The starting design is an antibody Fv, a paired heavy and light variable domain, set against a bacterial carrier domain-containing protein. Its structures and all the effects on binding described here, however reasonable they look, are computed and not measured. Residues are numbered sequentially along each chain.

Target: MPDSEIEPLLDFIRRRLLKQNGVRVDADTPLFERRLIDSINILYLIGYVEKALGRRLTDDEIVMSNFRSARVIATTFLRG

Starting design: VH: QVQLQQSGPELVKPGASVKISCKASGYDFTDYWMSWVKQRPGEGPEWIGRIHTGTGDTSSTGKFKDKATLTADKSSNTAYIHLSSLTSEDSAVYFCARESLLGALSYWGQGTTLTVSS VL: DIQMTQSPASLSASVGEAVTITCRLSENVLTLLAWYQQKQGKSPQLLVYRADYLAEGVPSRFSGSGSGTQFSLKINSLQPEDFGTYYCQHLYKPPWTFGGGTKLEIK

A model of the two together, with the target as the first chain:
Amino acid sequence: MPDSEIEPLLDFIRRRLLKQNGVRVDADTPLFERRLIDSINILYLIGYVEKALGRRLTDDEIVMSNFRSARVIATTFLRG
Amino acid sequence: QVQLQQSGPELVKPGASVKISCKASGYDFTDYWMSWVKQRPGEGPEWIGRIHTGTGDTSSTGKFKDKATLTADKSSNTAYIHLSSLTSEDSAVYFCARESLLGALSYWGQGTTLTVSS
Amino acid sequence: DIQMTQSPASLSASVGEAVTITCRLSENVLTLLAWYQQKQGKSPQLLVYRADYLAEGVPSRFSGSGSGTQFSLKINSLQPEDFGTYYCQHLYKPPWTFGGGTKLEIK
Repeated sequence: MPDSEIEPLLDFIRRRLLKQNGVRVDADTPLFERRLIDSINILYLIGYVEKALGRRLTDDEIVMSNFRSARVIATTFLRG
Repeated sequence: QVQLQQSGPELVKPGASVKISCKASGYDFTDYWMSWVKQRPGEGPEWIGRIHTGTGDTSSTGKFKDKATLTADKSSNTAYIHLSSLTSEDSAVYFCARESLLGALSYWGQGTTLTVSS
Repeated sequence: DIQMTQSPASLSASVGEAVTITCRLSENVLTLLAWYQQKQGKSPQLLVYRADYLAEGVPSRFSGSGSGTQFSLKINSLQPEDFGTYYCQHLYKPPWTFGGGTKLEIK
């Protein structure tokens, strides 16, 4: 897995989405099972991916299995 | 293909309990929240609550917290709603629906009709 | 709870016409709004998510728009299979309530 795509995504998650929670997140941390991210933060996370891709995601792409961790997001969408 | 197959219609007496099942196939059952929705005849849908089928975590409205209990069985890929102390107000169609990541209900069961009649 | 007002409650239109259904909310829900179609005796089906994204398989004659507190669903060139009841649902914070519905009848 290329660290070049995962670290910027992790930084976005840590700094923008979770900054007030004090939660440590690595590439494999489950994002949704423990309610680490709410609906508003999920919307911003999808926006990050769409900006990086240069296109909108479909409903079938916006599913938990594609977003469950930073590593899964990066491998599914950002490196290809 | 994602499919949600619900148990058949129920006719029960007031005061009884019922358990409605929703068997999932075509996807990783433990990765998604499952919502439950109530719809009385002639009315719009009413969101009851949700369960994360992998963790067992639940969330429901205050209206349903003492009426409905949501559970899931990972080994059978089946979600359940248990409705207790039934009254005629509980007569409705009950749907299970799998959530997208943002909570939109992308896939629905066929519905289970519950009739509470004396 | 976020209050939702869906309008009109019912409408009649002819095949080939365009119709617009609106959903107004008491709070800003960003773009976290979905639209569903329900035919009599059937489960609802997702039409639109994130305010303006069409769900898979939904014909392009459907479109969603809006953000914040006001949203619209438009159906261009109405077809016979489009009659039924339409619901909006916000997904901003629990409870994820539905609008009261718009019954669309074809003249």

Heavy L101, in CDR-H3, lies in a hydrophobic pocket formed by target F32, I42, I62, V63, M64 and F67, and heavy L102 meets target I42, L43 and I46. Light L30, L32 and Y92 cover the helical stretch from target S39 to L43. In CDR-L2, light R50 and D52 form salt bridges with target E50 and R56, respectively.

## Trial 1: heavy G54

Heavy G54→L replaces a CDR-H2 glycine that has no lasting contact with the target. The variant ranks higher than the start and becomes the best design so far.

The leucine rests against target E33. Elsewhere, heavy D31 gains hydrogen bonds to target M64 and S65, and heavy W33 reaches target F32. The added bulk probably fills spare room at the rim and helps seat the neighboring CDR-H1.

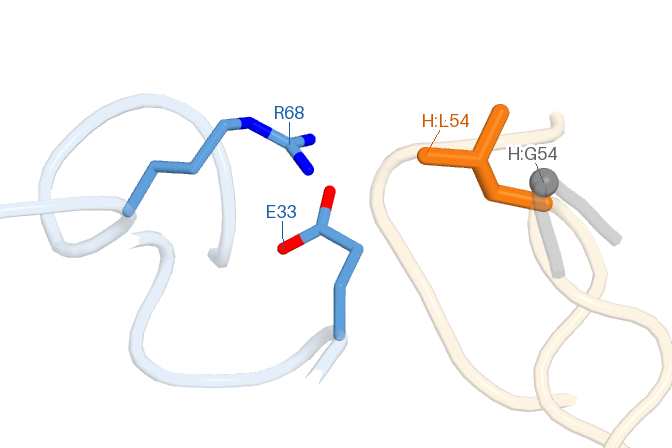
Heavy G54→L near target E33 and R68, with the old side chain gray, the new one orange and target residues blue. These views use one predicted model apiece and draw its polar contacts as dashes; a bond that most other predictions lack is treated as absent in the text.

## Trial 2: light Y53 and L91

Light Y53→H changes a CDR-L2 ring that lies against target R56 and hydrogen-bonds to it. Light L91→T changes a CDR-L3 residue whose backbone bonds to target S39. Together they are predicted to boost binding, and both are carried forward.

The histidine stays against R56, though without the hydrogen bond in this model, and the threonine keeps the bond to S39. Light R50 also reaches target L43. Smaller side chains may let the light chain settle closer, but neither swap can be credited alone.

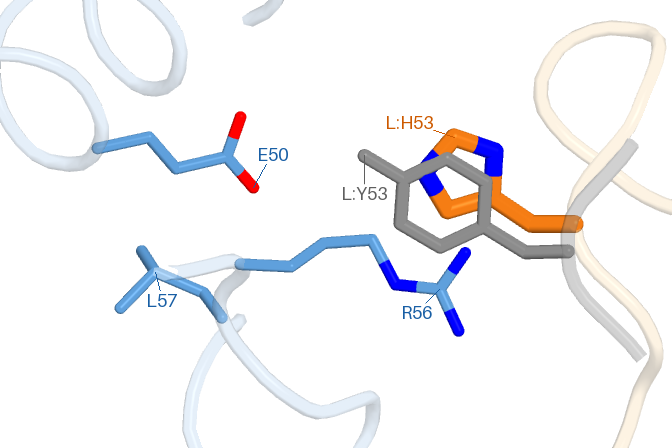
Light Y53→H with target E50, R56 and L57.

## Trial 3: heavy D31 and L101

Heavy D31→F replaces the CDR-H1 aspartate that touches target V63 and hydrogen-bonds to M64 and S65, while heavy L101→D replaces the leucine in the pocket. The pair scores far below the best design so far and is dropped.

The calculation finds no reliable placement for this binder. Burying a charge among hydrophobic residues is probably costly, and phenylalanine cannot make aspartate's side-chain hydrogen bonds, so either swap could be responsible.

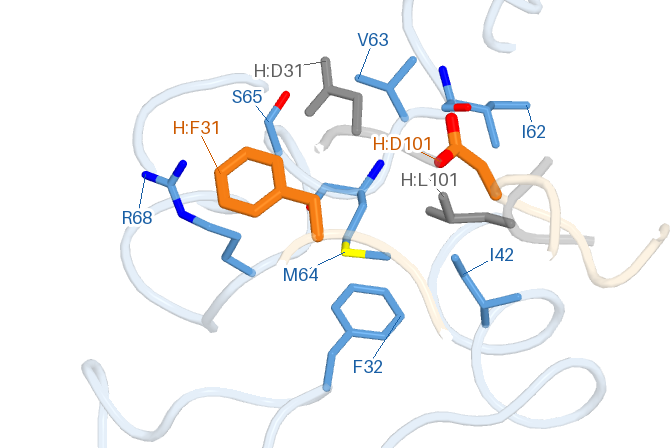
Heavy L101→D and D31→F with target F32, I42, I62, V63, M64, S65 and R68.

## Trial 4: heavy L101

Heavy L101→A shortens the side chain that reaches target F32, I42, I62, V63, M64 and F67. This is predicted to destabilize the complex greatly, and the leucine stays.

Alanine reaches only I42 and I62. Heavy L102 now touches I62 as well, but heavy D31 loses its contact with target V63 and its bond to the S65 backbone. Since alanine brings no charge, the likely cost is a pocket left underfilled.

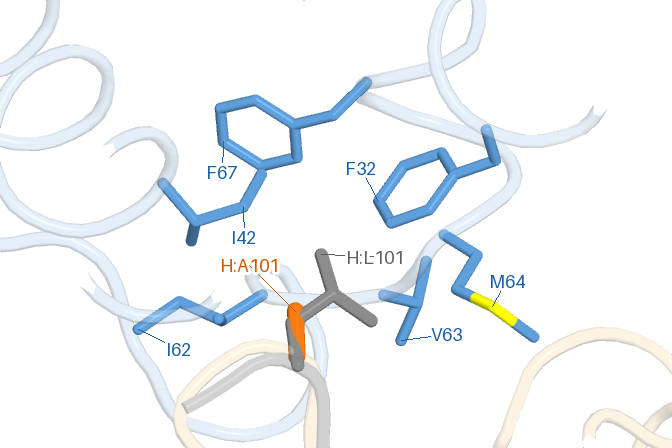
Heavy L101→A with target F32, I42, I62, V63, M64 and F67.

## Trial 5: heavy D31 and light L30

Heavy D31→P alters the residue bonded to target M64 and S65, and light L30→Q alters a CDR-L1 leucine lying against target L43 and Y44. The calculation strongly disfavors the combination, and neither swap is kept.

Proline touches M64 but makes none of the aspartate's hydrogen bonds. Glutamine shifts to target I40 and bonds to Y44. Heavy Y32 and L101 gain hydrogen bonds, while light T91 loses its own. These gains seemingly fail to repay the loss of a polar anchor, a hydrophobic contact, or both.

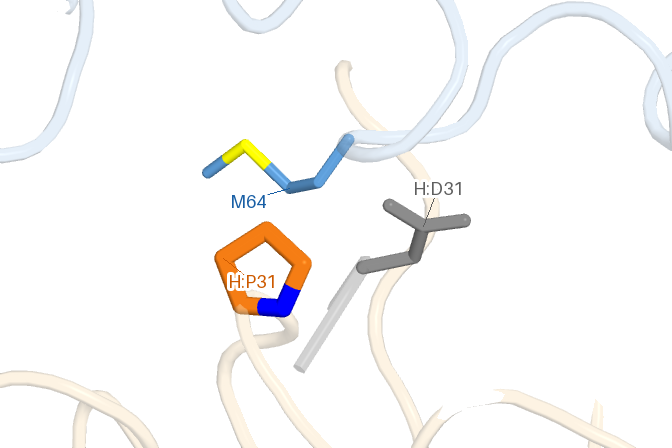
Heavy D31→P beside target M64, with the old binder laid onto the new pose.

## Trial 6: heavy H52 and L102

Heavy H52→N changes a CDR-H2 residue touching target M64, and heavy L102→T changes the leucine against target I42, L43 and I46. The result scores above the best design so far and takes its place.

Asparagine keeps the M64 contact, while threonine only grazes target S39, I42 and I46. Light R50 leaves L43, and light Y92 gains a backbone hydrogen bond to S39. Less bulk may allow that closer approach, though the two swaps cannot be separated. Unlike its neighbor, position 102 appears not to need a leucine.

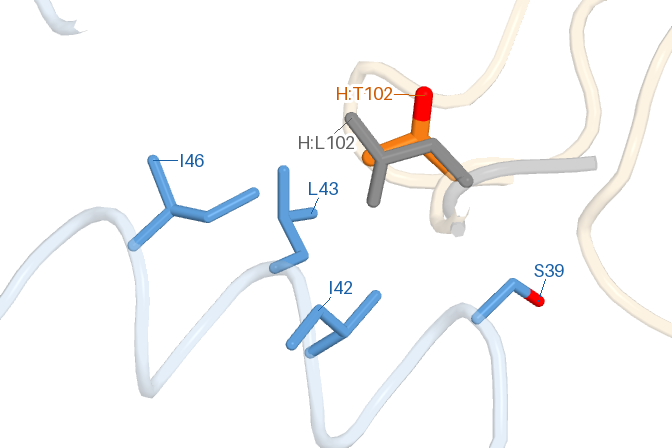
Heavy L102→T with target S39, I42, L43 and I46.

## Trial 7: heavy D31

Heavy D31→H puts a ring in place of the aspartate that touches target V63, bonds to the M64 backbone, and bonds to both the backbone and side chain of S65. It ranks far lower and is discarded.

Histidine retains bonds to M64 and S65 but loses V63 and the S65 backbone. Light Y49 picks up target D59, and light L32 loses target I40. A compact carboxylate probably suits this spot better, consistent with the phenylalanine and proline variants.

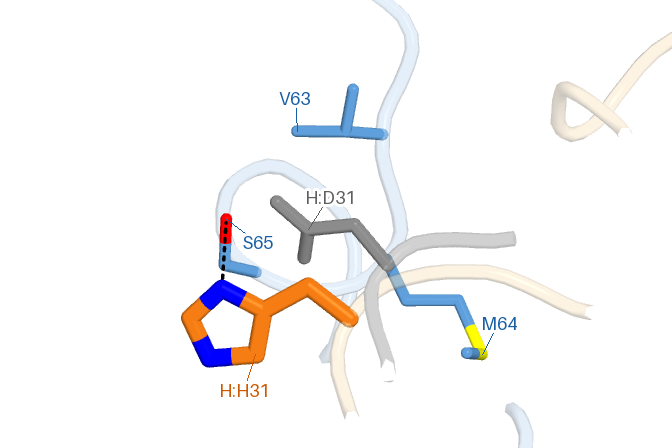
Heavy D31→H with target V63, M64 and S65.

## Trial 8: light D52 and Y92

Light D52→E lengthens the acid paired with target R56. Light Y92→K replaces the tyrosine that lies against target I40 and bonds through its backbone to S39. The variant scores about level with the best design so far, which is retained.

Glutamate preserves the salt bridge, and lysine still meets I40, presumably through its aliphatic stem. Light L30 also reaches I40. The backbone bond to S39 disappears, as does a salt bridge between heavy R98 and target D59, suggesting that neither is indispensable.

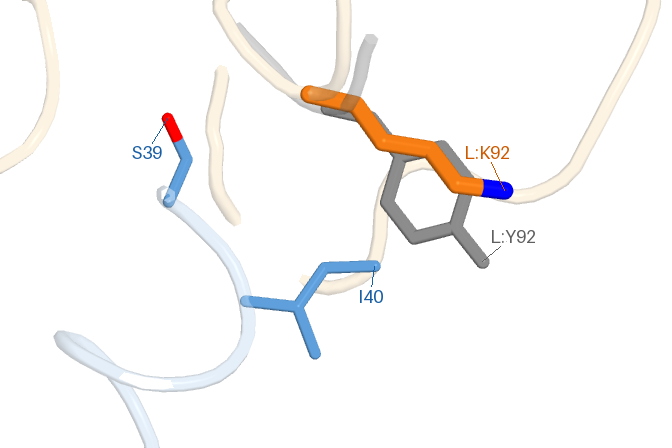
Light Y92→K with target S39 and I40.

## Trial 9: heavy L101

Heavy L101→E exchanges the leucine enclosed by target F32, I42, I62, V63, M64 and F67 for an acid. The swap is predicted to diminish binding sharply and is not adopted.

As with aspartate, no dependable pose emerges, and this time the swap acts alone. The pocket's side chains offer a carboxylate no partner, so the cost of shedding its water probably goes unpaid.

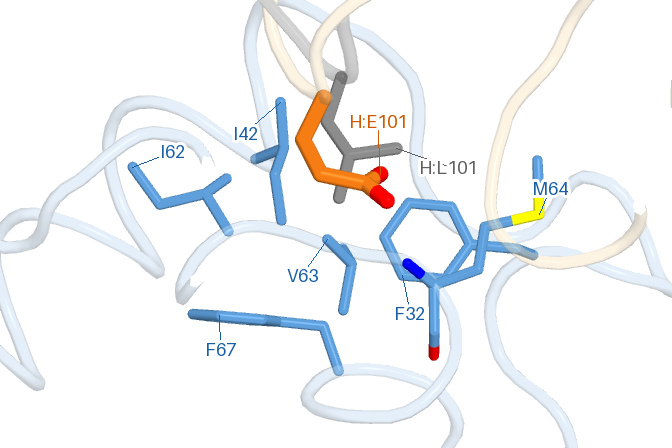
Heavy L101→E with target F32, I42, I62, V63, M64 and F67.

## Trial 10: heavy S100 and light Y92

Heavy S100→P changes a CDR-H3 serine that brushes target D59, and light Y92→H changes the ring beside target S39 and I40. The pair ranks lower and is set aside.

Histidine keeps both of the tyrosine's contacts, and proline lightly touches target I62. Heavy W33 loses target F32, and light L32 loses I40. Proline may constrain the loop next to heavy L101, but the contacts do not settle the cause.

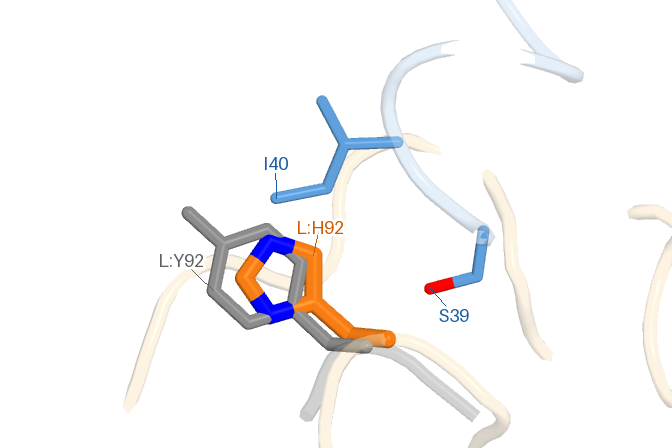
Light Y92→H with target S39 and I40.

## Trial 11: heavy L101 and light L32

Heavy L101→Q makes the pocket residue polar but neutral. Light L32→G removes a CDR-L1 side chain that spans target S39, I40 and L43. The calculation heavily disfavors this design, so both leucines remain.

Glutamine meets target F32, I62, V63 and M64 but misses I42 and F67. Glycine scarcely reaches L43, light L30 loses L43, and light T91 loses its bond to S39. Both hydrophobic patches appear less well covered, although their shares of the penalty are unknown.

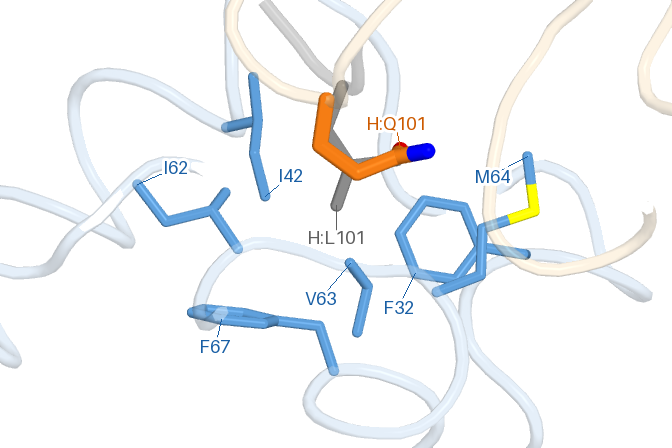
Heavy L101→Q with target F32, I42, I62, V63, M64 and F67.

## Trial 12: heavy T102 and light Y92

Heavy T102→A trims a residue in light contact with target S39, I42 and I46, and light Y92→P replaces the tyrosine at target S39 and I40. A large destabilization of the complex is predicted, and the swaps are dropped.

Alanine makes no persistent contact, while proline keeps I40 but loses the bond to S39. The lysine variant lost that bond without a net penalty, so a distorted CDR-L3 or a gap at heavy 102 seems a likelier explanation.

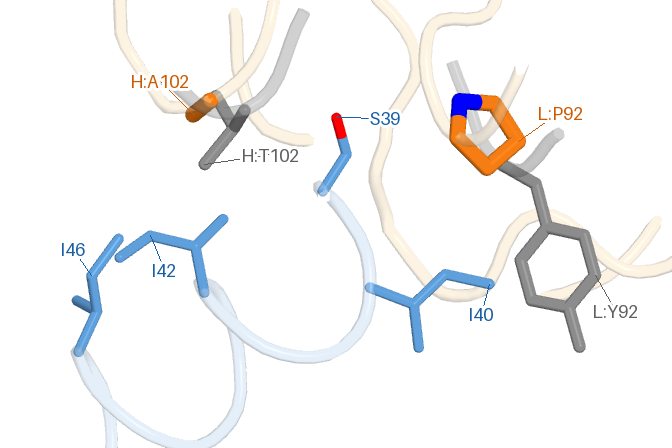
Light Y92→P and heavy T102→A with target S39, I40, I42 and I46.

## Trial 13: heavy T30

Heavy T30→Q lengthens a CDR-H1 residue that only skims target M64. Predicted binding is essentially unchanged, and threonine is retained.

Glutamine makes the same marginal contact. The position probably faces mostly solvent, where one polar side chain serves as well as another.

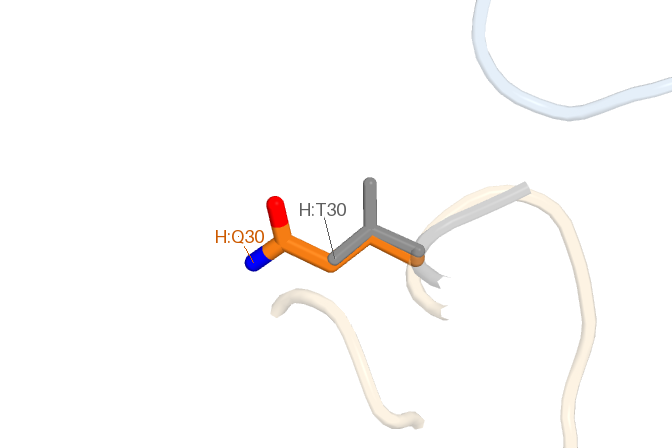
Heavy T30→Q, with no target residue close enough to be drawn.

## Trial 14: light L30

Light L30→W enlarges the CDR-L1 residue resting against target L43. It scores far below the best design so far and goes no further.

Tryptophan lies against target I40 instead, and heavy R98 loses its salt bridge to target D59. The glutamine variant also traded L43 for I40, which suggests that leucine's fit against L43 matters more than hydrophobic bulk.

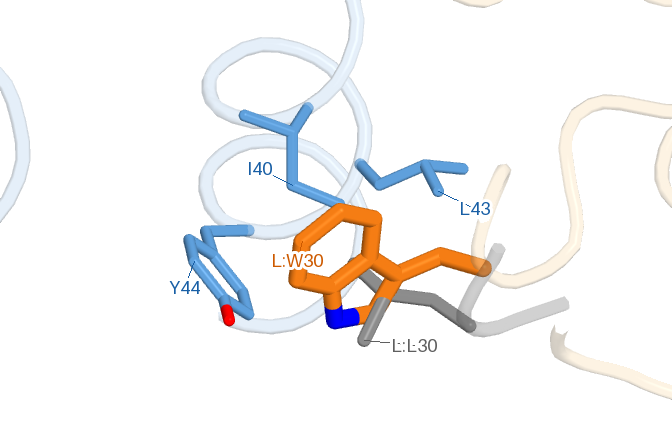
Light L30→W with target I40, L43 and Y44.

## Trial 15: heavy W33

Heavy W33→Y gives CDR-H1 a smaller ring where tryptophan touches target F32 and M64. The calculation favors the swap, and it is carried forward.

Tyrosine keeps M64, gives up F32 and adds no new contact, so the contacts do not explain the gain. The smaller ring may simply fit more easily beside the pocket.

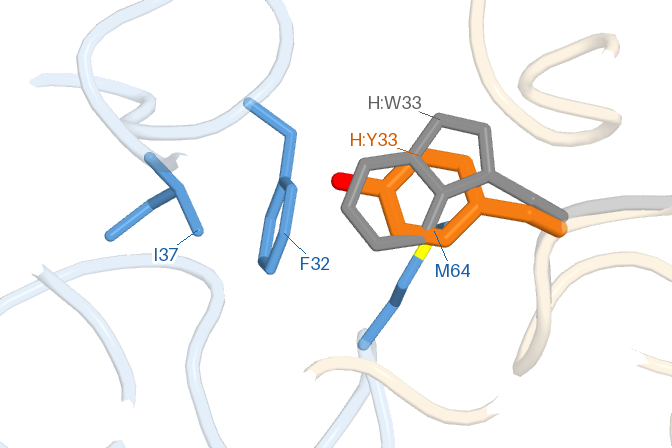
Heavy W33→Y with target F32, I37 and M64.

## Trial 16: light H53

Light H53→I replaces the histidine, which in the current model both lies against target R56 and hydrogen-bonds to it. The variant ranks about the same, and histidine stays.

Isoleucine keeps the contact without the bond. Covering the arginine's side chain appears to be enough, perhaps because light D52 already pairs with its charge.

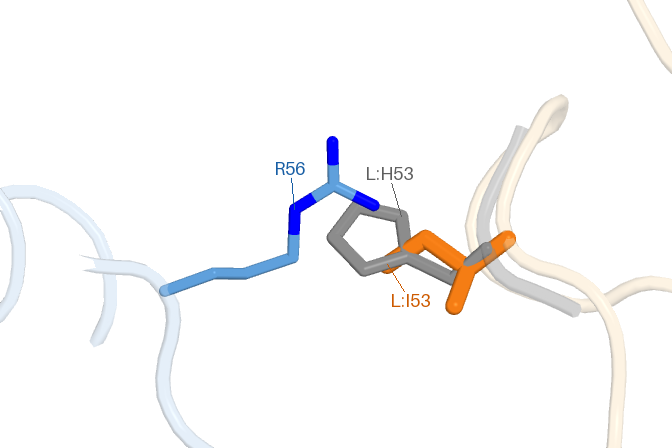
Light H53→I with target R56.

## The final design and what the target favors

The best design overall comes from trial 15 and carries heavy W33→Y, H52→N, G54→L and L102→T with light Y53→H and L91→T. It ranks far higher than the start, and its interface is predicted with confidence.

Final design: VH: QVQLQQSGPELVKPGASVKISCKASGYDFTDYYMSWVKQRPGEGPEWIGRINTLTGDTSSTGKFKDKATLTADKSSNTAYIHLSSLTSEDSAVYFCARESLTGALSYWGQGTTLTVSS VL: DIQMTQSPASLSASVGEAVTITCRLSENVLTLLAWYQQKQGKSPQLLVYRADHLAEGVPSRFSGSGSGTQFSLKINSLQPEDFGTYYCQHTYKPPWTFGGGTKLEIK

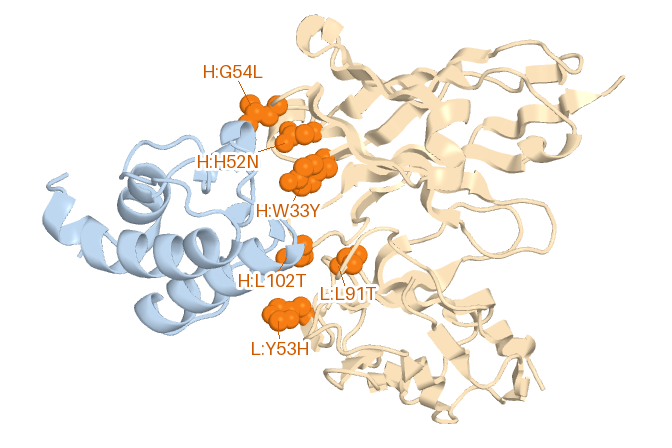
The whole final complex, with the target pale blue, the binder pale orange and side chains that differ from the start as orange spheres.

The predictions favor three main anchors. Heavy 101 calls for a hydrophobic side chain of leucine's size to fill the pocket of target F32, I42, I62, V63, M64 and F67. Heavy 31 is best served by aspartate, hydrogen-bonded to target M64 and S65. Leucines at light 30 and 32 cover the helix around target L43, though only position 30 was varied alone.

Around these, the calculation prefers leucine to glycine at heavy 54, which ends up against target M64 and R68, and tyrosine to tryptophan at heavy 33. The smaller residues at heavy 52 and 102 and at light 53 and 91 are favored as pairs. Complementary charges line the rim, with light R50 and D52 facing target E50 and R56, and heavy D57 and R98 facing target R35 and D59. Heavy 30 and light 53 tolerate some variation.

The predictions argue against a charged, polar or undersized residue in the pocket, a ring at heavy 31, and tryptophan at light 30. Stripping the side chain from light 32 or placing proline in the contacting loops also looks unwise, though these were tried only alongside other swaps.